Antibody Fv variants against Caldivirga Gar1

The surface covered by this antibody Fv comprises the target's N-terminal loop and the strand that follows it, together with a second loop, another strand and a helix near the C-terminus. The target is Gar1 from Caldivirga, a component of the H/ACA RNA-protein complex. All structures and outcomes described here are computational predictions, plausible but not measured by experiment.

Target sequence: MEVYVPLRRIGVILHVAKDGLMVARVNSSKADRLVGLVTMDYSMRRIGVIKDIIGPVNAPYALIKPIKGLNATDYVGKQAYVRDIDYDKVMRR

Starting design: VH: QVQLVQSGAEVKKPGASVKVSCKASGYTFTDYPLNWMRQAPGQGLEWMGWIFPENGETKYADKFQGRVTFTLDTSISTAYMELSRLRSDDTAVYYCARNDEDRIWLILYWGQGTLVTVSS VL: DVVMTQSPLSLPVTLGQPASISCRSSQSERLKIFARYLHWYLQKPGQSPQLLIYKVSNRFSGVPDRFSGSGSGTDFTLKISRVEAEDVGVYYCMQVVGLSYTFGQGTKLEIK

In silico complex, binder last:
Amino acid sequence: MEVYVPLRRIGVILHVAKDGLMVARVNSSKADRLVGLVTMDYSMRRIGVIKDIIGPVNAPYALIKPIKGLNATDYVGKQAYVRDIDYDKVMRR
Amino acid sequence: QVQLVQSGAEVKKPGASVKVSCKASGYTFTDYPLNWMRQAPGQGLEWMGWIFPENGETKYADKFQGRVTFTLDTSISTAYMELSRLRSDDTAVYYCARNDEDRIWLILYWGQGTLVTVSS
Amino acid sequence: DVVMTQSPLSLPVTLGQPASISCRSSQSERLKIFARYLHWYLQKPGQSPQLLIYKVSNRFSGVPDRFSGSGSGTDFTLKISRVEAEDVGVYYCMQVVGLSYTFGQGTKLEIK
């Protein structure tokens, strides 16, 4: 049984792109370090993986590949999270 | 600025229910969970649970399970805590509080508190 | 369920002197991942609680550097290097465990 762990909010999911990726606004100054992190909803259900960071340095966006079977449009307007420990690991580099 | 403004003091008899409101402003109400705490006179803080307005999900502390209900009216950015079957030891100041923007495990913004007095 | 135990519960201090408050978690080895999610709050007379220290040792914005936090495992300490009059109030440790929150009993700091 998986133990719940503290989460870090990374930003709001704004829309789903034509290729099926979820596009989220990101609040981190080092957003590029987030590539590869598993994303979750508030209940710690996995929703996808961050594949890329795009946009201006002061207003970055994350492209999140949804997990198989996820209805990505249901997540528009909802927050995306990562495990706080994973966030800390990549931000320390 | 994040603000949480709670309803006014209440006086109730044992066996009644009370419903305390918490009106949020300065942020998108559905983005963050809201916690409820209480503090009996001369006693410490006690966490009662949370509600997440995004999806209506709730978590209640075991002590209050079955007596407390959290609800929302998202059209007016307001959360409610209802405590039923009141006893004299439910006399307390009740607080709503919101977590930090990114560190969602960190309770940061507190309402002003609502005194609920339960007496015969 | 996790229990947070603070010591002392009442702490009279002379102005300008140091103060130290201890917090012990009953958390099991299985839940040790939550150990570092230990926070300190101050509730000044007539006010709502305010955050002082998060994740054991990080001062929140605007908190004076005379406040410091330390600890690991199940034992945590809040220190005030020189107590000032505005430090009067009740200090709470709080630990995040899973999706739940547990406060210590509080330590009332008073000026002698």

Binder residues carry the prefix H: or L: for the heavy or light chain, and residues without a prefix belong to Gar1. Numbering is sequential along each chain and follows no antibody scheme. In the starting design, CDR-H3 lies along Pro6 to Arg9, while H:Pro33, H:Trp50 and H:Phe52 gather around Tyr42. The light chain covers Val3, Tyr4 and Pro6 and reaches Asp84 and Asp88 on the helix. Each trial makes one mutation in the current lead, which is initially the starting design.

Trial 1 makes L:Y37I in CDR-L1, where the tyrosine rests against Pro6 and Asp84 and forms a hydrogen bond with Asp84. The mutation is expected to reduce affinity greatly and is not kept. The variant cannot be placed on Gar1 with confidence. Isoleucine is hydrophobic but has neither a flat ring nor a hydroxyl, so it probably gives up both the fit against proline and the bond to aspartate.

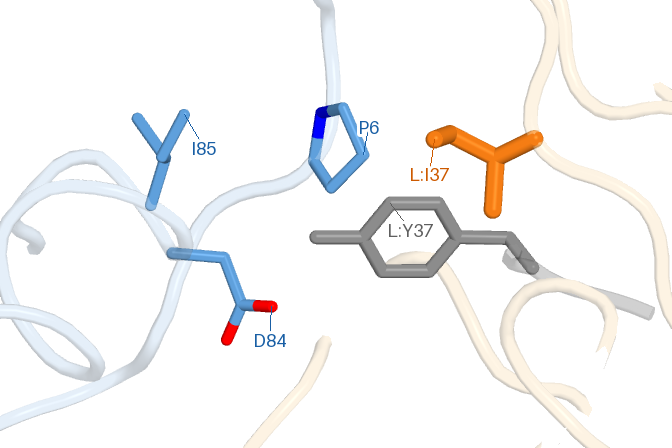
L:Y37I is shown with Pro6, Asp84 and Ile85, with the old side chain in gray, the new one in orange and target residues in blue. In every panel, a dashed line is a polar contact in that particular model; the text goes by what most predictions agree on, which may be fewer bonds.

Trial 2, L:Y37R, replaces the same tyrosine beside Pro6 and Asp84 with a long, positively charged residue. A large loss of affinity is predicted, and the current lead stands. No reliable binding arrangement emerges. Arginine could in principle pair with Asp84, but a favorable charge on a flexible chain seems a poor substitute for a rigid ring that positions its hydrogen bond donor.

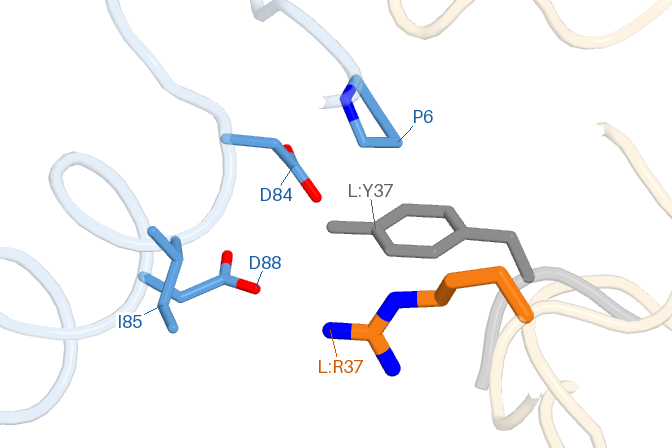
L:Y37R is laid onto the earlier design's pose, near Pro6, Asp84, Ile85 and Asp88.

In trial 3, L:Y37V puts a small branched residue in place of the ring that spans Pro6 and Asp84. Expected affinity falls sharply, so tyrosine stays. The modelled complex is too uncertain to assign contacts. Valine is probably too short to bridge the two target residues, and its side chain cannot form a hydrogen bond.

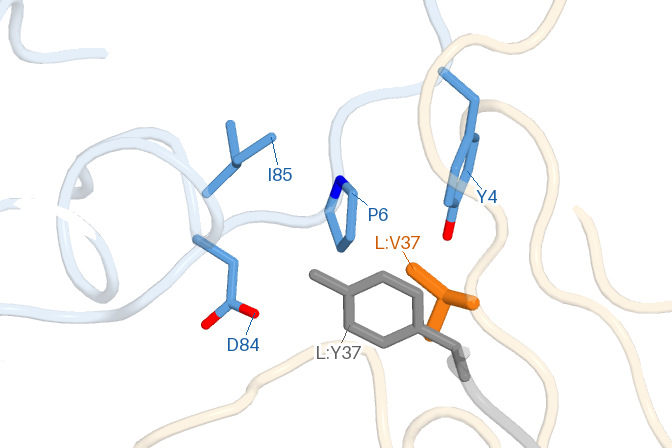
L:Y37V appears with Tyr4, Pro6, Asp84 and Ile85.

Trial 4 introduces L:V96Y in CDR-L3, at a valine with no consistent contact with Gar1. This mutation is expected to enhance affinity, and the variant becomes the current lead. The new tyrosine lies against Pro6. Elsewhere, H:Glu54 gains a salt bridge with Lys78, and L:Arg36 settles against Ile85. These contacts need not be the cause of the gain, since replacing valine may also alter how the loop sits.

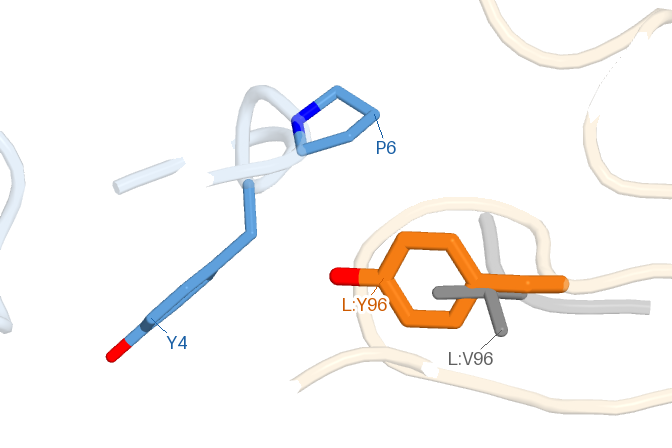
L:V96Y is drawn beside Tyr4 and Pro6.

Trial 5 tests H:R103S in CDR-H3, where the arginine lies against Arg8 despite their shared positive charge. The change is expected to reduce affinity and is set aside. Serine only grazes Leu7 and Arg8. The packing supplied by the long arginine side chain apparently outweighs any repulsion between the charges.

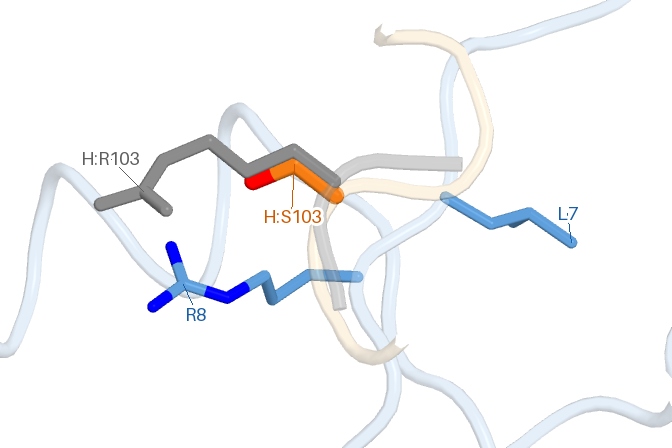
H:R103S is shown next to Leu7 and Arg8.

Trial 6, L:R30V, alters a CDR-L1 arginine that makes only glancing contact with Glu2 and Val3. Predicted affinity is essentially unchanged, and the current lead is retained. Valine has no persistent contact with the target. The arginine probably contributes little, even with an acidic residue nearby.

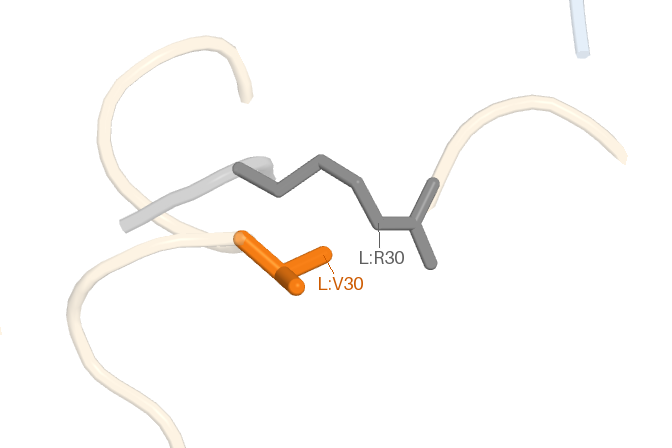
L:R30V is shown with the old binder laid onto the new pose and no target residue close enough to draw.

Trial 7 makes H:D102F in CDR-H3. The aspartate holds Arg9 through both a salt bridge and a hydrogen bond between the backbones. Affinity is expected to drop, so the mutation is not carried forward. Phenylalanine preserves the backbone bond and touches Asn27, but cannot form the salt bridge. H:Asp31 gains a hydrogen bond to Gln79, and H:Tyr32 gains packing and a hydrogen bond with Arg9, while the links from H:Glu54 to Lys78 and from L:Arg36 to Ile85 disappear. The new contacts seem not to repay the loss of charge pairing.

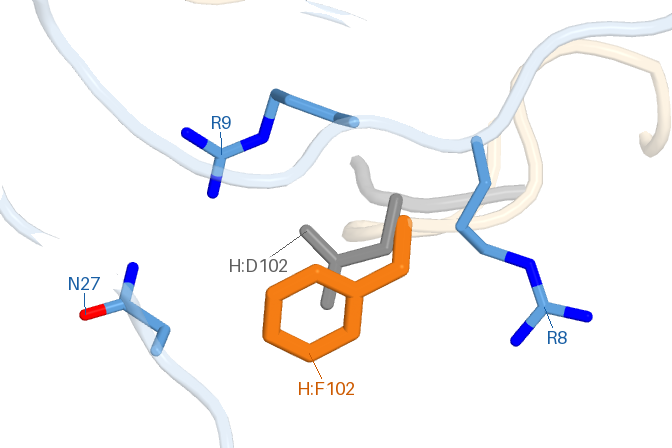
H:D102F appears with Arg8, Arg9 and Asn27.

In trial 8, L:Y96T exchanges the tyrosine lying against Pro6 for a small polar residue. Little change in affinity is expected, and L:Tyr96 remains. Threonine makes no lasting target contact, and L:Arg36 leaves Ile85. Neither the Pro6 nor the Ile85 contact therefore seems essential to the gain in trial 4, which the contacts leave unexplained.

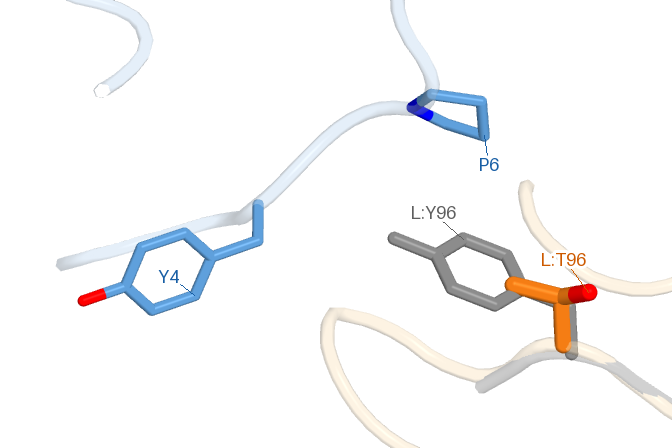
L:Y96T is drawn with Tyr4 and Pro6.

Trial 9, L:Y37N, substitutes an amide for the tyrosine that touches Pro6 and bonds to Asp84. It is expected to reduce affinity severely and is discarded. The model finds no dependable placement for this variant. Asparagine can donate a hydrogen bond, but it probably lacks the reach and packing surface required here.

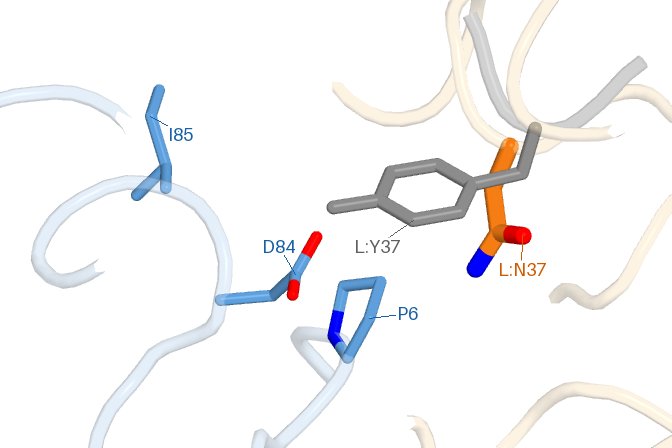
L:Y37N is shown near Pro6, Asp84 and Ile85.

Trial 10 makes L:R36L in CDR-L1, where the arginine leans on Ile85 of the helix. Expected affinity stays about level, leaving the current lead in place. Leucine does not engage the target consistently, and the salt bridge from H:Glu54 to Lys78 is lost as well. Both interactions appear to be dispensable.

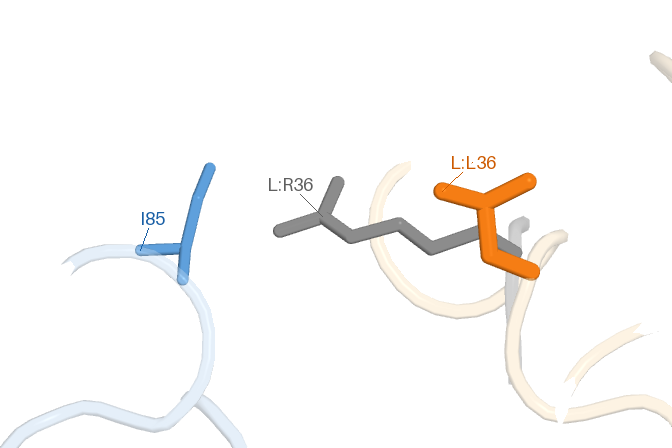
L:R36L is drawn beside Ile85.

Trial 11 introduces H:I104Y in CDR-H3, at an isoleucine nestled against Leu7, Tyr42 and Tyr81. The prediction is a steep reduction in affinity, and the mutation is dropped. Tyrosine still touches Leu7 and adds a hydrogen bond to the backbone of Val5, but loses contact with Tyr42 and Tyr81. The ring is probably too large for this hydrophobic patch, and its new bond does not compensate.

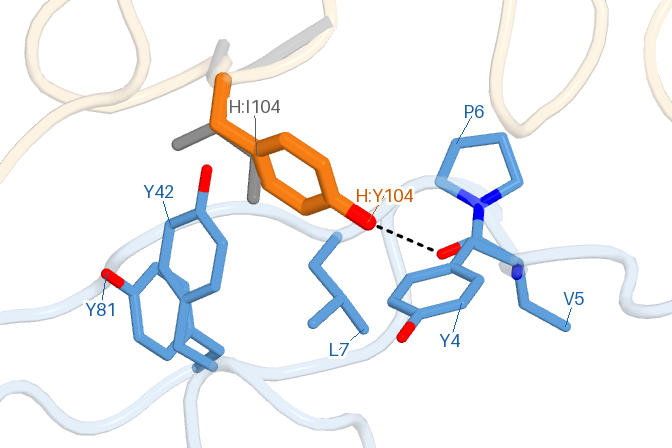
H:I104Y appears among Tyr4, Val5, Pro6, Leu7, Tyr42 and Tyr81.

Trial 12, H:W105K, replaces the neighboring tryptophan, which lies against Pro6 and Asp84 and forms a hydrogen bond with the Leu7 backbone. This is expected to reduce affinity greatly, so tryptophan is retained. The variant's position on Gar1 becomes uncertain. Although lysine complements the charge of Asp84, it presumably cannot reproduce the broad face and fixed donor of the indole ring.

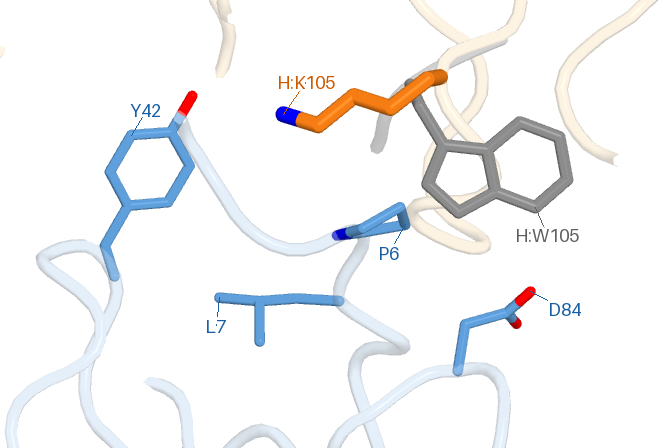
H:W105K is laid onto the earlier design's pose, with Pro6, Leu7, Tyr42 and Asp84.

In trial 13, L:Y37H puts a different aromatic ring at the position contacting Pro6 and Asp84. Predicted affinity is far lower, and the current lead is unchanged. No trustworthy complex is obtained. Histidine offers both a ring and a donor but is shorter than tyrosine. Taken with the other substitutions here, this suggests that ring packing and the reach of the hydroxyl are needed together.

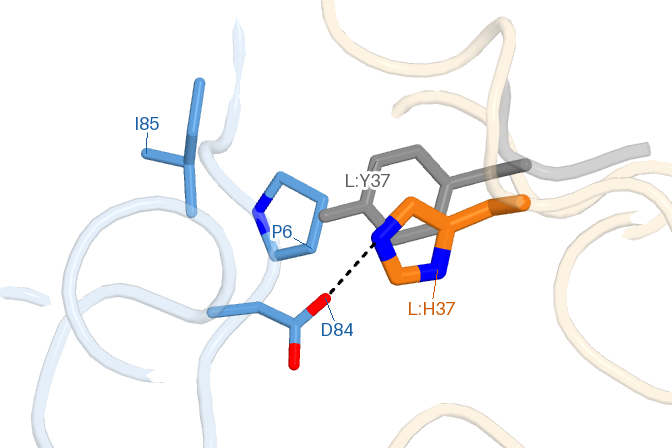
L:Y37H is shown with Pro6, Asp84 and Ile85.

Trial 14 tests H:I104P, placing a cyclic residue where isoleucine meets Leu7, Tyr42 and Tyr81. The mutation is expected to enhance affinity and joins L:V96Y in the current lead. Proline keeps the same partners, while L:Arg36 loses its contact with Ile85. With no new partner to account for the gain, one possibility is that proline fits the patch compactly and also holds CDR-H3 closer to its bound shape.

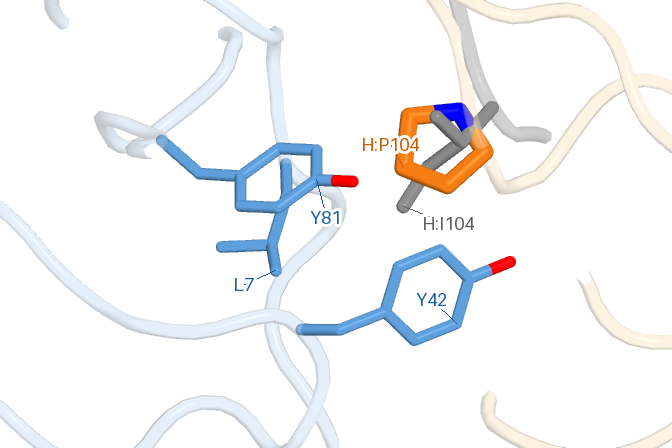
H:I104P is drawn with Leu7, Tyr42 and Tyr81.

Trial 15 makes L:G98N in CDR-L3, where glycine only brushes Tyr4. Enhanced affinity is predicted, and this variant becomes the current lead. Asparagine forms hydrogen bonds with the backbone of Glu2 and Tyr4 and rests against Val3, although L:Phe34 no longer packs against Tyr4. An amide can both donate and accept hydrogen bonds, which probably suits the exposed backbone of the N-terminal loop.

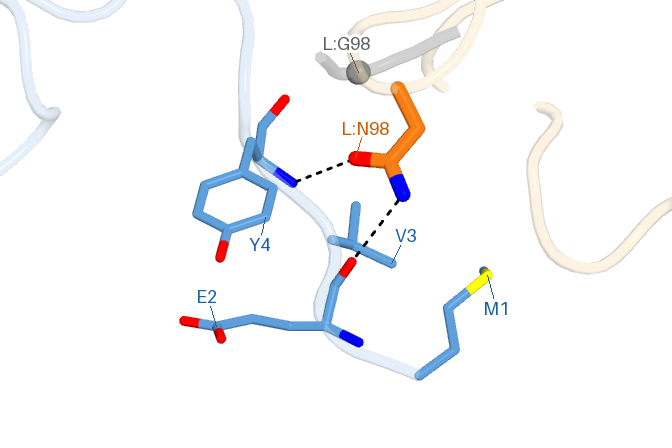
L:G98N appears alongside Met1, Glu2, Val3 and Tyr4.

Trial 16, H:P33V, changes a CDR-H1 proline that sits against Tyr42. No appreciable shift in affinity is expected, and proline is kept. Valine makes only marginal contact with Tyr42, and H:Pro104 loses its packing against Tyr42 and Tyr81. Some loosening in this region thus seems to be tolerated.

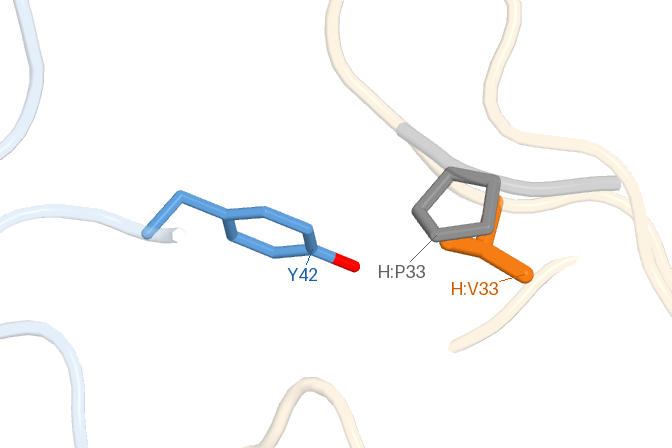
H:P33V is shown beside Tyr42.

Trial 17 introduces H:F52N in CDR-H2, where phenylalanine also lies against Tyr42. The variant is predicted to bind about as well as the current lead and does not replace it. Asparagine scarcely reaches Tyr42, and H:Pro104 loses contact with Tyr81. The aromatic contact from this position appears to add little.

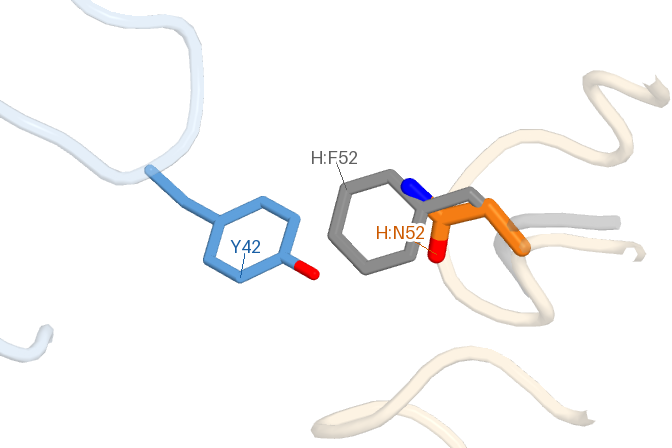
H:F52N is drawn next to Tyr42.

The best design of the series carries L:V96Y, H:I104P and L:G98N. Together these mutations are expected to enhance affinity greatly over the starting design, and the interface is modelled with confidence.

Final design: VH: QVQLVQSGAEVKKPGASVKVSCKASGYTFTDYPLNWMRQAPGQGLEWMGWIFPENGETKYADKFQGRVTFTLDTSISTAYMELSRLRSDDTAVYYCARNDEDRPWLILYWGQGTLVTVSS VL: DVVMTQSPLSLPVTLGQPASISCRSSQSERLKIFARYLHWYLQKPGQSPQLLIYKVSNRFSGVPDRFSGSGSGTDFTLKISRVEAEDVGVYYCMQYVNLSYTFGQGTKLEIK

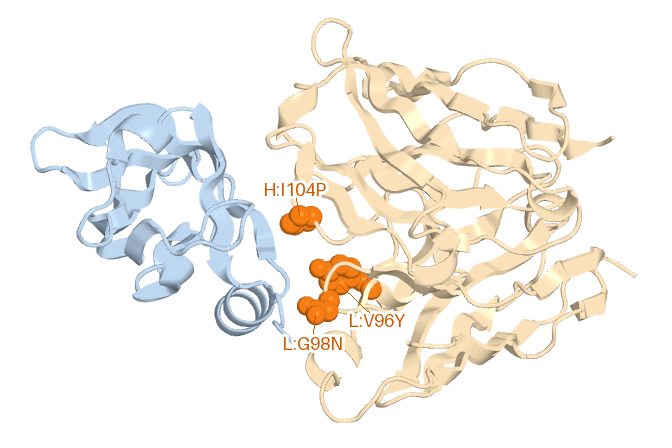
The final complex is shown with Gar1 in pale blue, the binder in pale orange and the side chains that differ from the start as orange spheres.

The predictions favor a binder that spans Pro6 and Asp84 with large aromatic side chains able to donate hydrogen bonds, namely L:Tyr37 and H:Trp105. Along the adjoining strand, they favor an acidic residue at H:102 to pair with Arg9, a long side chain such as arginine at H:103 to lie against Arg8, and a compact nonpolar residue at H:104, with proline the best of those tried, facing Leu7, Tyr42 and Tyr81. Asparagine at L:98 is preferred to glycine, probably because it engages the target's N-terminal backbone. At L:96, tyrosine is favored over valine, though threonine does about as well as tyrosine. L:Lys55 pairs with Asp84 and Asp88 in both the starting and final models, but its contribution is untested.

The single substitutions tried at L:30, L:36, H:33 and H:52 make little predicted difference. The changes to avoid, according to the predictions, are replacing L:Tyr37 or H:Trp105, even with a charge complementary to Asp84, placing a bulky ring at H:104, removing the charge at H:102, and shortening H:Arg103 to serine.